# Shaping a minibinder against a Sphingomonadales transcription elongation factor

A tyrosine in a loop between two strands is the landmark of this site on a transcription elongation factor from Sphingomonadales. The strands beside it are rich in alanine and valine, with charged residues nearby. All structures and effects described here are predictions from a model, and none has been checked by experiment.

Target sequence: MAGLAGINPEPATTAADVARGVCRLFAQQGLVAIPEVSLPNGRRTDLTAIDAKGRITIVEIKVSRADLHGDGKWPDYCDWCDRFYWALASGLDPAILETEGYRRETSGLIVADRYGAAVVREAASCNIAPARRKAELLRIGRLAMRRSMVAADPELAVGWNEG

Starting minibinder, 91 residues: SALRSIVIRFLQANFILNVLKFLVKSEEGRRMPPYMLEKHVRRGERDLRRMKRALRRHGHEMSEEERRALEEAIRDLERSIRRLRRRLRRR

This is the structural model for those sequences.
């Protein structure tokens, strides 16, 4: 065990850890967020956040080099939000970002772990249509409300499958 | 407990150290506008002060190994801050 530090080594950073750090950053900035939002185009976000002015932010999380989610498909998100960020686990080698084609002109980059997050590249504005933003805010709000109701009374989930 | 609080502060400062190390090595850090870089460096400086205070107040409650690890993290954070401050001064 030559590589064992005498100090409690941290477990590998998970997607949940990154999401926790990102949500902490967003809360400090006045955003609220929920995980795992399905989009009408068939994609599912890792996080979707809304600010006080109704602007929508989508975050896709990468925690390892082997992470296969959301790679070449991120433009599908840009029609559904005002800003798009990749969130990278803070312990990953920066060189991984240069080999994955992650550098898009419009995407931002957040570095995070379970304790916090930092924006290291700001996202440019996406071109979400105003009517779409309005519809998405309603859809996201209803989704969040349903999740809150089910959390308080799980029996409500039975009646909400599409009939 | 007081020791759990110390560990949490250390882990939070370790996050900032990792962010600053990323900024030192990455193209994102090299291209970062000065006002953003300054913001991150100031976060690092705040956490450095917190770590030093924790060491002074609670170092006697730590094992020798814990103390050495915290001292090493402090030195690493100082080095990263110096590199980034030097970068800021050149602009």
């Amino acid at each position: 065990m030559a590589g064992l530090a005498g100090i409690n080594p941290e477990p590998a950073t998970t997607a949940a850890d990154v999401a926790r750090g990102v949500c902490r950053l967003f809360a400090q900035q006045g955003l609220v967020a929920i995980p795992e939002v399905s989009l009408p185009n068939g994609r599912r976000t890792d996080l979707t956040a809304i600010d006080a002015k109704g602007r929508i932010t989508i975050v896709e999380i990468k925690v390892s080099r082997a992470d296969l989610h959301g790679d070449g498909k991120w433009p599908d998100y840009c029609d559904w939000c005002d800003r798009f960020y990749w969130a990278l686990a803070s312990g990953l080698d920066p060189a991984i970002l240069e080999t994955e084609g992650y550098r898009r002109e419009t995407s931002g980059l957040i570095v995070a772990d379970r304790y916090g997050a930092a924006v290291v590249r700001e996202a440019a504005s996406c071109n979400i249509a105003p009517a779409r933003r309005k519809a998405e805010l309603l859809r996201i709000g209803r989704l969040a409300m349903r999740r809150s109701m089910v959390a308080a009374d799980p029996e409500l989930a039975v009646g909400w499958n599409e009939g | 407990s007081a020791l759990r609080s110390i560990v949490i502060r250390f882990l939070q400062a370790n996050f900032i150290l990792n962010v600053l190390k990323f900024l030192v090595k990455s193209e994102e850090g090299r291209r970062m506008p000065p006002y953003m870089l300054e913001k991150h460096v100031r976060r690092g400086e705040r956490d450095l002060r917190r770590m030093k205070r924790a060491l002074r107040r609670h170092g006697h409650e730590m094992s020798e190994e814990e103390r050495r690890a915290l001292e090493e993290a402090i030195r690493d954070l100082e080095r990263s801050i110096r590199r980034l401050r030097r970068r800021l001064r050149r602009r």

Initially, the binder's first helix lays Leu11 and Gln12 against target Tyr115, while Phe15, Val19, Phe22 and Leu23 follow the strands. Helices 2 and 3 meet the target around Val119 to Glu122. Every mutation below is in the binder, and each trial starts from the best design so far.

## 1. Positions 11, 12 and 23

Tyrosine in place of Leu11, arginine in place of Gln12 and glutamine in place of Leu23 are predicted to destabilize the complex greatly. Tyr11 keeps target Tyr115 but loses target Glu10, Arg12 only grazes Tyr115, and Gln23 lets go of target Val120. The binder shifts, plausibly because helix 1 loses support at several points, and the mutations are dropped.

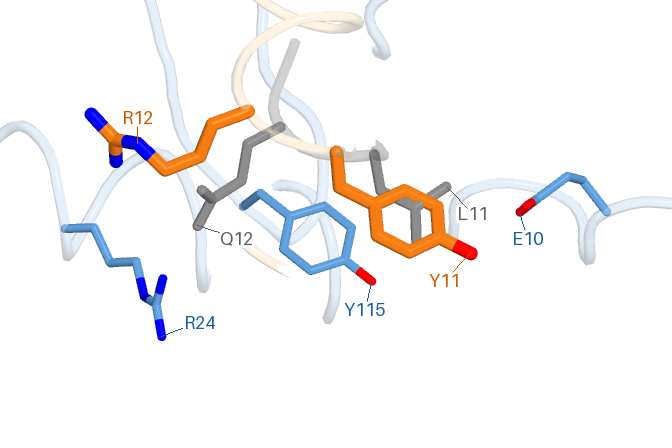
Tyrosine and arginine in place of Leu11 and Gln12 near target Glu10 and Tyr115, with old side chains gray, new ones orange and target residues blue. These views use one predicted model apiece and draw its polar contacts as dashes; the text counts only contacts that most of the models share.

## 2. Positions 15, 27 and 31

With proline in place of Phe15 and lysine in place of both Glu27 and Arg31, predicted binding is far weaker. Phe15 ordinarily covers target Ser90, Val111, Ala112, Asp113, Gly116 and Ala117, whereas this variant cannot be placed reliably. Proline is the likeliest cause, since it removes the aromatic ring and disrupts helical hydrogen bonding, and the other two positions had little contact to lose.

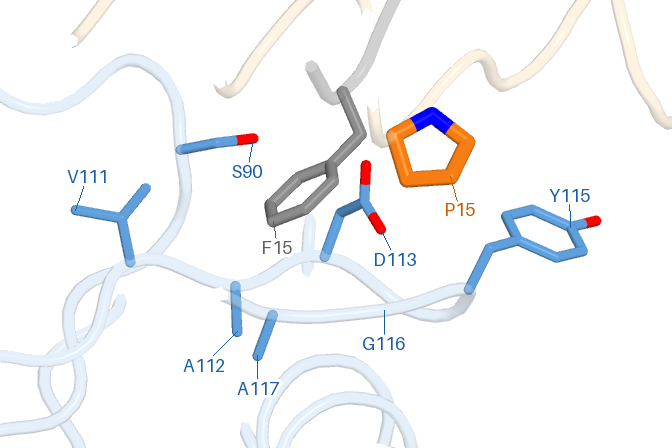
Proline in place of Phe15, with target Ser90, Val111 and Gly116.

## 3. Positions 22 and 80

The calculation favors leucine in place of Phe22 together with threonine in place of Ser80, and both are carried forward. Leu22 retains target Pro94 but gives up the ring's contacts with target Val111 and Val120, while binder Phe15 gains target Ala118. A smaller neighbor may let Phe15 settle more comfortably. Position 80, on helix 4, has no lasting target contact either way, though its contribution is not isolated.

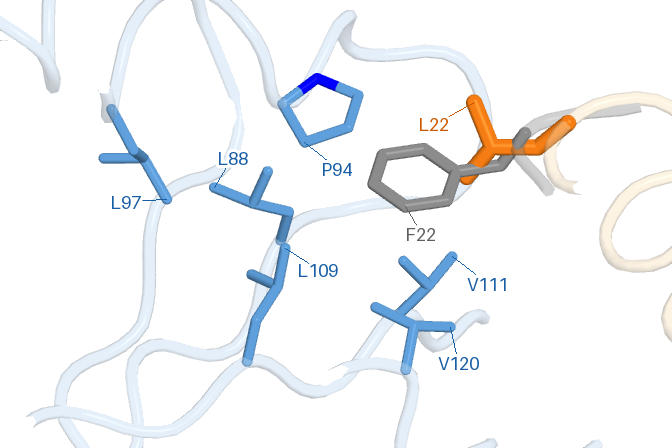
Leucine in place of Phe22, with target Pro94, Val111 and Val120.

## 4. Positions 22, 69 and 70

Alanine in place of Leu22, glycine in place of Ala69 and isoleucine in place of Leu70 are strongly disfavored by the calculation. Ala22 no longer reaches target Pro94. On helix 4, Gly69 loosens the contact with target Gly3, although Ile70 picks up target Leu4. Alanine may be too short for its position, and glycine may also weaken the helix.

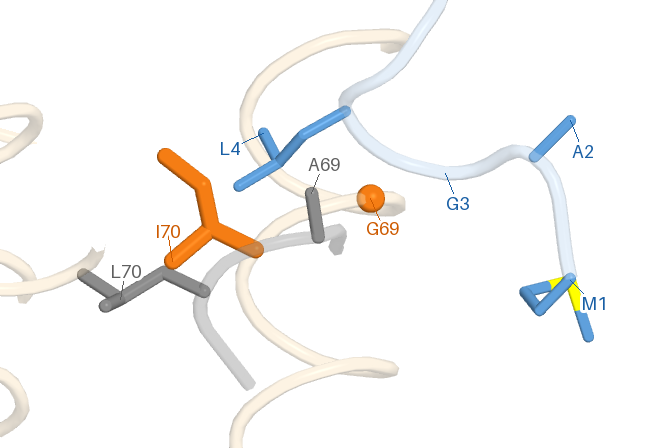
Glycine and isoleucine in place of Ala69 and Leu70, beside target Met1 through Leu4.

## 5. Positions 10, 15 and 22

Predicted binding is much weaker with aspartate in place of Phe10, leucine in place of Phe15 and phenylalanine in place of Leu22. Asp10 gives up the hydrophobic contact with target Leu4, and Leu15 holds only target Ala112, Asp113 and Gly116 as the binder moves. The restored Phe22 packs broadly around target Pro94, but that apparently cannot make up for the two missing rings.

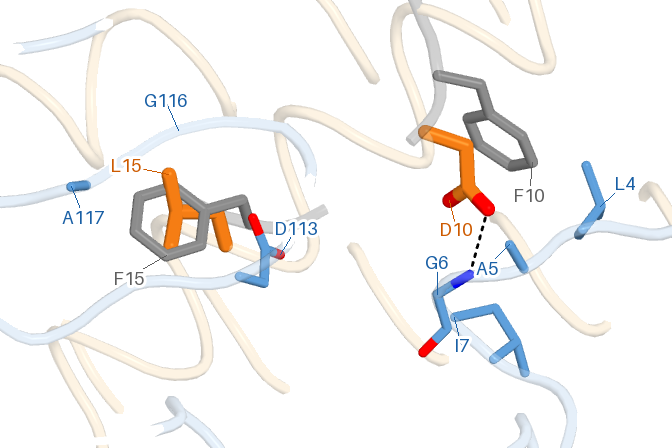
Leucine in place of Phe15 and aspartate in place of Phe10, with target Leu4, Ile7, Asp113 and Gly116.

## 6. Positions 12 and 15

Aspartate in place of Gln12, paired with isoleucine in place of Phe15, is predicted to destabilize the complex. Asp12 scarcely reaches target Tyr115, on which glutamine rested, and Ile15 retains just target Val111, Ala112 and Ala117 in a shifted arrangement. A compact, branched side chain probably covers this stretch of small residues less well than a flat ring.

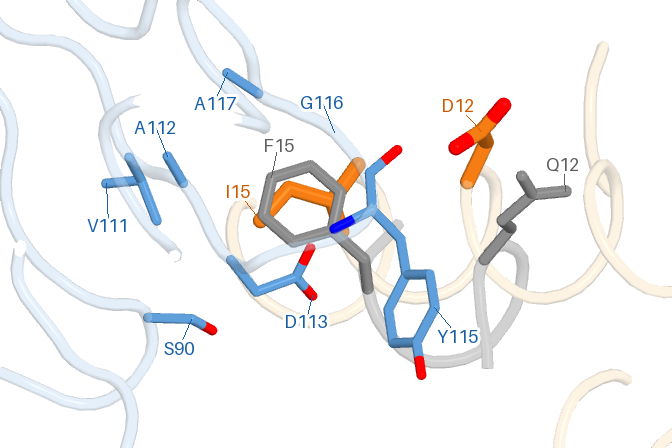
Isoleucine in place of Phe15 and aspartate in place of Gln12, with target Val111, Tyr115 and Ala117.

## 7. Positions 23, 28 and 40

The calculation heavily disfavors arginine in place of Leu23, asparagine in place of Glu28 and glutamine in place of His40. Beforehand, Leu23 touches target Val120, Glu28 forms a salt bridge with target Arg121, and His40 hydrogen bonds to the backbone of target Val119. Afterward, no dependable bound arrangement emerges. Disturbing contacts on three helices at once may be too much.

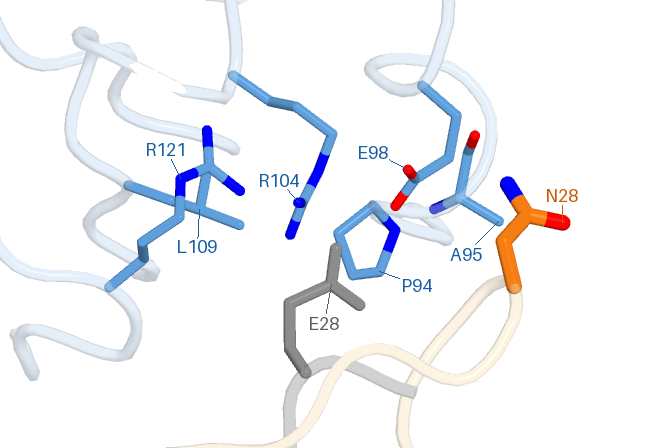
Asparagine in place of Glu28, overlaid on the earlier design's pose, with target Pro94, Glu98 and Arg121.

## 8. Positions 13 and 15

Tyrosine in place of both Ala13 and Phe15 makes predicted binding weaker. Position 13, previously free of the target, now meets its Asp113, Arg114 and Tyr115. Tyr15 hydrogen bonds through its backbone to Asp113 but leaves target Val111 and Ala112. The binder shifts, pulling its Leu11 and Gln12 off Tyr115, so the new contacts seem to come at the expense of more useful ones.

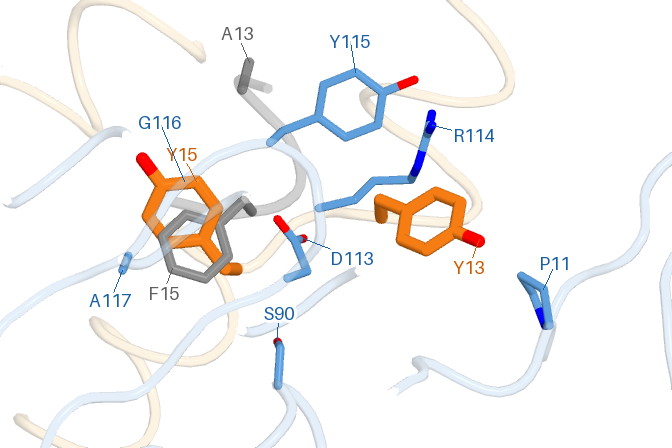
Tyrosines in place of Ala13 and Phe15, beside target Asp113 through Ala117.

## 9. Positions 8 and 11

Leucine in place of Ile8 and lysine in place of Leu11 are predicted to stabilize the complex, and both join the best design so far. Leu8 reaches target Tyr115, which isoleucine did not hold. Lys11 still lies against that ring and turns simple packing on target Glu10 into a salt bridge. Lysine seems well suited here, offering a hydrocarbon stem and a positive tip, though either mutation could account for the gain.

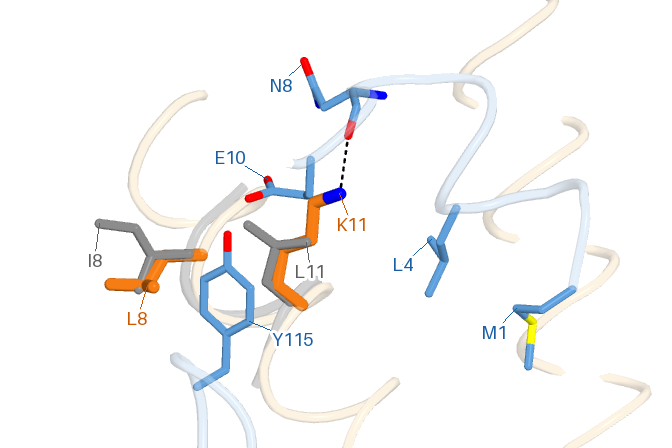
Leucine in place of Ile8 and lysine in place of Leu11, with target Glu10 and Tyr115.

## 10. Positions 15 and 17

With tyrosine in place of Phe15 and glutamate in place of Leu17, predicted binding is far weaker. Tyr15 keeps target Asp113, Gly116 and Ala117 but loses the target's nonpolar Val111, Ala112 and Ala118, perhaps because its hydroxyl is hard to accommodate. Position 17 has no stable target contact in either form, so any effect there may act through the binder's fold.

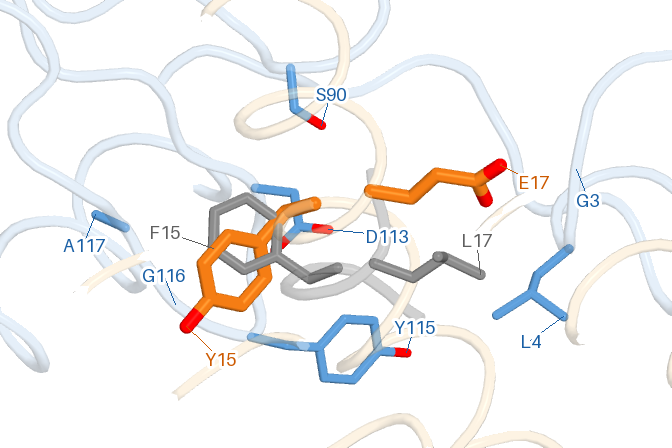
Tyrosine in place of Phe15 and glutamate in place of Leu17, with target Asp113, Gly116 and Ala117.

## 11. Positions 40 and 73

Glutamine in place of His40 and leucine in place of Ala73 leave predicted binding essentially unchanged, and the pair is not adopted. On helix 3, Gln40 loses histidine's hydrogen bond to the backbone of target Val119 and only brushes that strand. Position 73 stays off the interface. The hydrogen bond appears dispensable, unless Leu73 compensates indirectly.

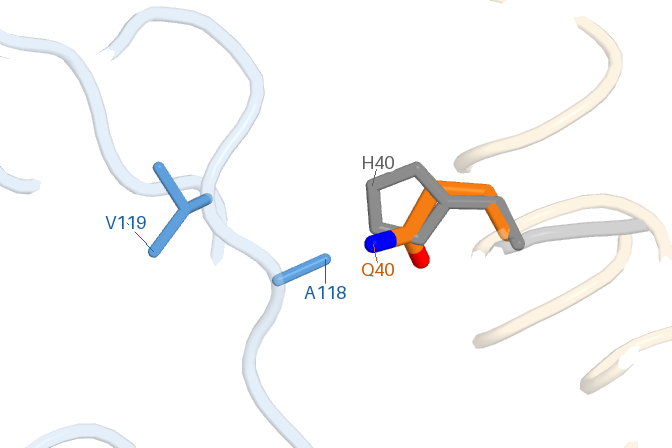
Glutamine in place of His40, beside target Ala118 and Val119.

## 12. Positions 11 and 28

Isoleucine in place of Lys11, combined with glutamine in place of Glu28, is strongly disfavored by the calculation. Ile11 touches target Asn8 and Tyr115 but cannot form the salt bridge to target Glu10, and binder Leu8 comes off Tyr115. Gln28 exchanges the salt bridge with target Arg121 for hydrogen bonds to target Glu98 and the backbone of target Pro94. Both positions lose a charge pair, so this trial alone cannot assign the cost.

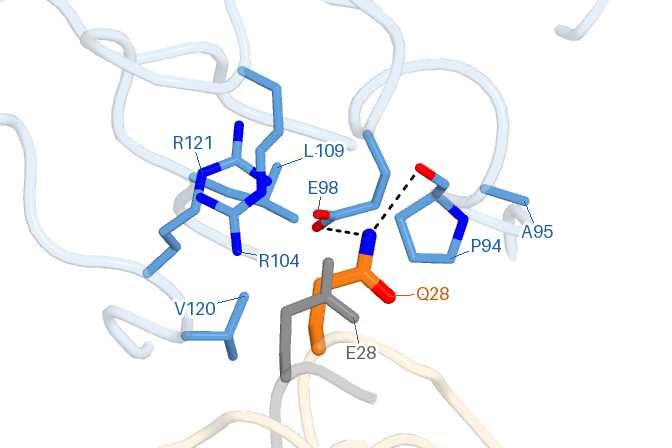
Glutamine in place of Glu28, with target Pro94, Glu98 and Arg121.

## 13. Positions 19 and 66

Predicted binding stays about level with alanine in place of Val19 and asparagine in place of Glu66, and neither is kept. Ala19 only skims target Ala118, where valine packed, and Asn66 on helix 4 loses target Ile7. Binder Leu22 gains target Val111, which may offset those losses.

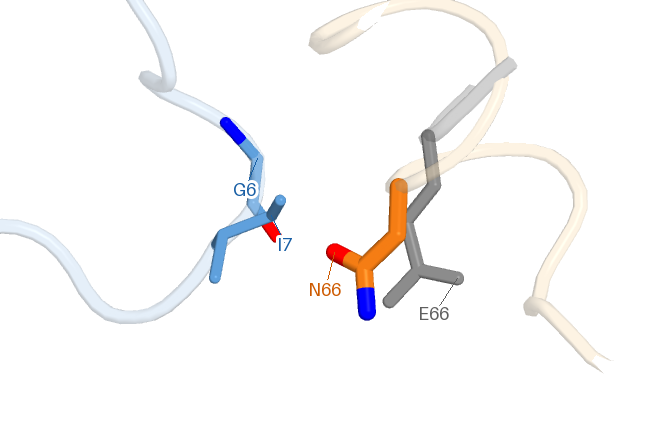
Asparagine in place of Glu66, near target Gly6 and Ile7.

## 14. Positions 10, 11 and 15

Valine in place of Phe10, aspartate in place of Lys11 and tyrosine in place of Phe15 are predicted to destabilize the complex severely. Val10 preserves contact with target Leu4. Asp11 stays on target Tyr115, but its negative charge cannot pair with target Glu10, and Tyr15 again misses target Val111, Ala112 and Ala118. Either loss could contribute.

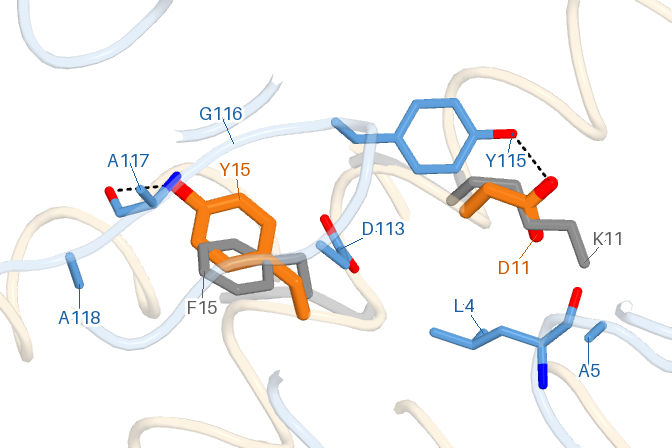
Tyrosine in place of Phe15 and aspartate in place of Lys11, with target Asp113, Tyr115 and Ala118.

## 15. Positions 28, 52 and 73

With glutamine in place of Glu28, arginine in place of Lys52 and leucine in place of Ala73, predicted binding is stronger, and all three are carried forward. Glu28 paired with target Arg121 but sat close to the like charge of target Glu98. Neutral Gln28 hydrogen bonds to Glu98 and the backbone of target Pro94, while binder Arg31 gains a salt bridge to Glu98.

Positions 52 and 73 make no steady contact with the target, so relief of repulsion is a plausible, though unisolated, explanation. The same glutamine bonds appear in trial 12, suggesting that losing Lys11 is the problem there.

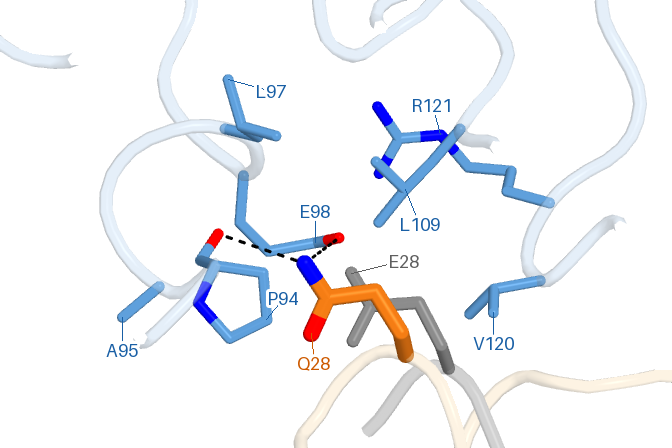
Glutamine in place of Glu28, among target Pro94, Glu98, Leu109 and Val120.

## 16. Positions 15 and 43

The calculation strongly disfavors isoleucine in place of Phe15 with tryptophan in place of Arg43. Ile15 loses target Ser90, Ala117 and Ala118. On helix 3, Trp43 rests against target Ala118 but forfeits arginine's hydrogen bond to the backbone of target Ala117. Reduced coverage at position 15 fits the earlier trials, and the missing bond may add to the penalty.

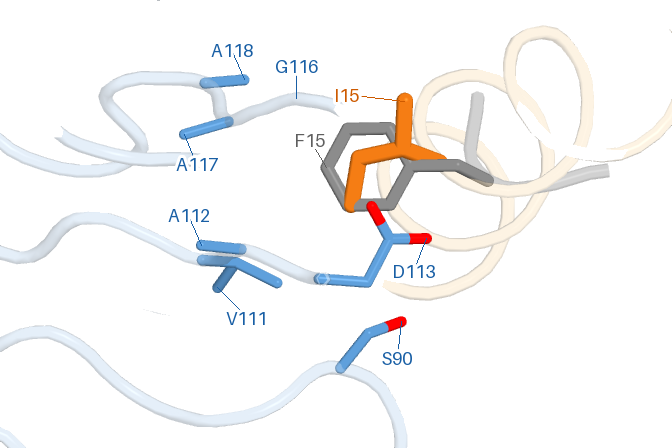
Isoleucine in place of Phe15, with target Ser90, Val111, Ala117 and Ala118.

## The resulting design and what the predictions favor

The best design overall comes from trial 15, with predicted binding far stronger than at the start and a confidently modelled interface. Its new residues are Leu8, Lys11, Leu22, Gln28, Arg52, Leu73 and Thr80.

Final sequence: SALRSIVLRFKQANFILNVLKLLVKSEQGRRMPPYMLEKHVRRGERDLRRMRRALRRHGHEMSEEERRALEELIRDLERTIRRLRRRLRRR

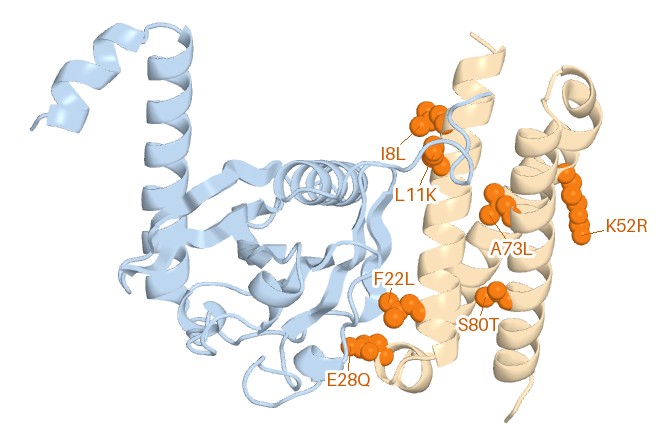
The final complex, with the target pale blue, the binder pale orange and side chains that differ from the start as orange spheres.

The predictions favor an interface centered on binder Phe15, its nonpolar ring spread over the target strands between Val111 and Ala118. Every variant with proline, leucine, isoleucine or tyrosine there fares worse, although each carries other mutations too. Around target Tyr115, the preferred binder residues are Leu8, Gln12 and Lys11, whose positive charge also reaches target Glu10.

Near target Pro94, the calculation prefers a medium-sized hydrophobic residue at binder position 22 and a neutral hydrogen-bonding side chain at 28, with binder Arg31 pairing with target Glu98. Binder positions 19, 40 and 66 look more tolerant. The changes to avoid, on these predictions, are replacing Phe15, removing the positive charge at 11, trimming position 22 to alanine, and adding bulk that pulls helix 1 away from its existing contacts.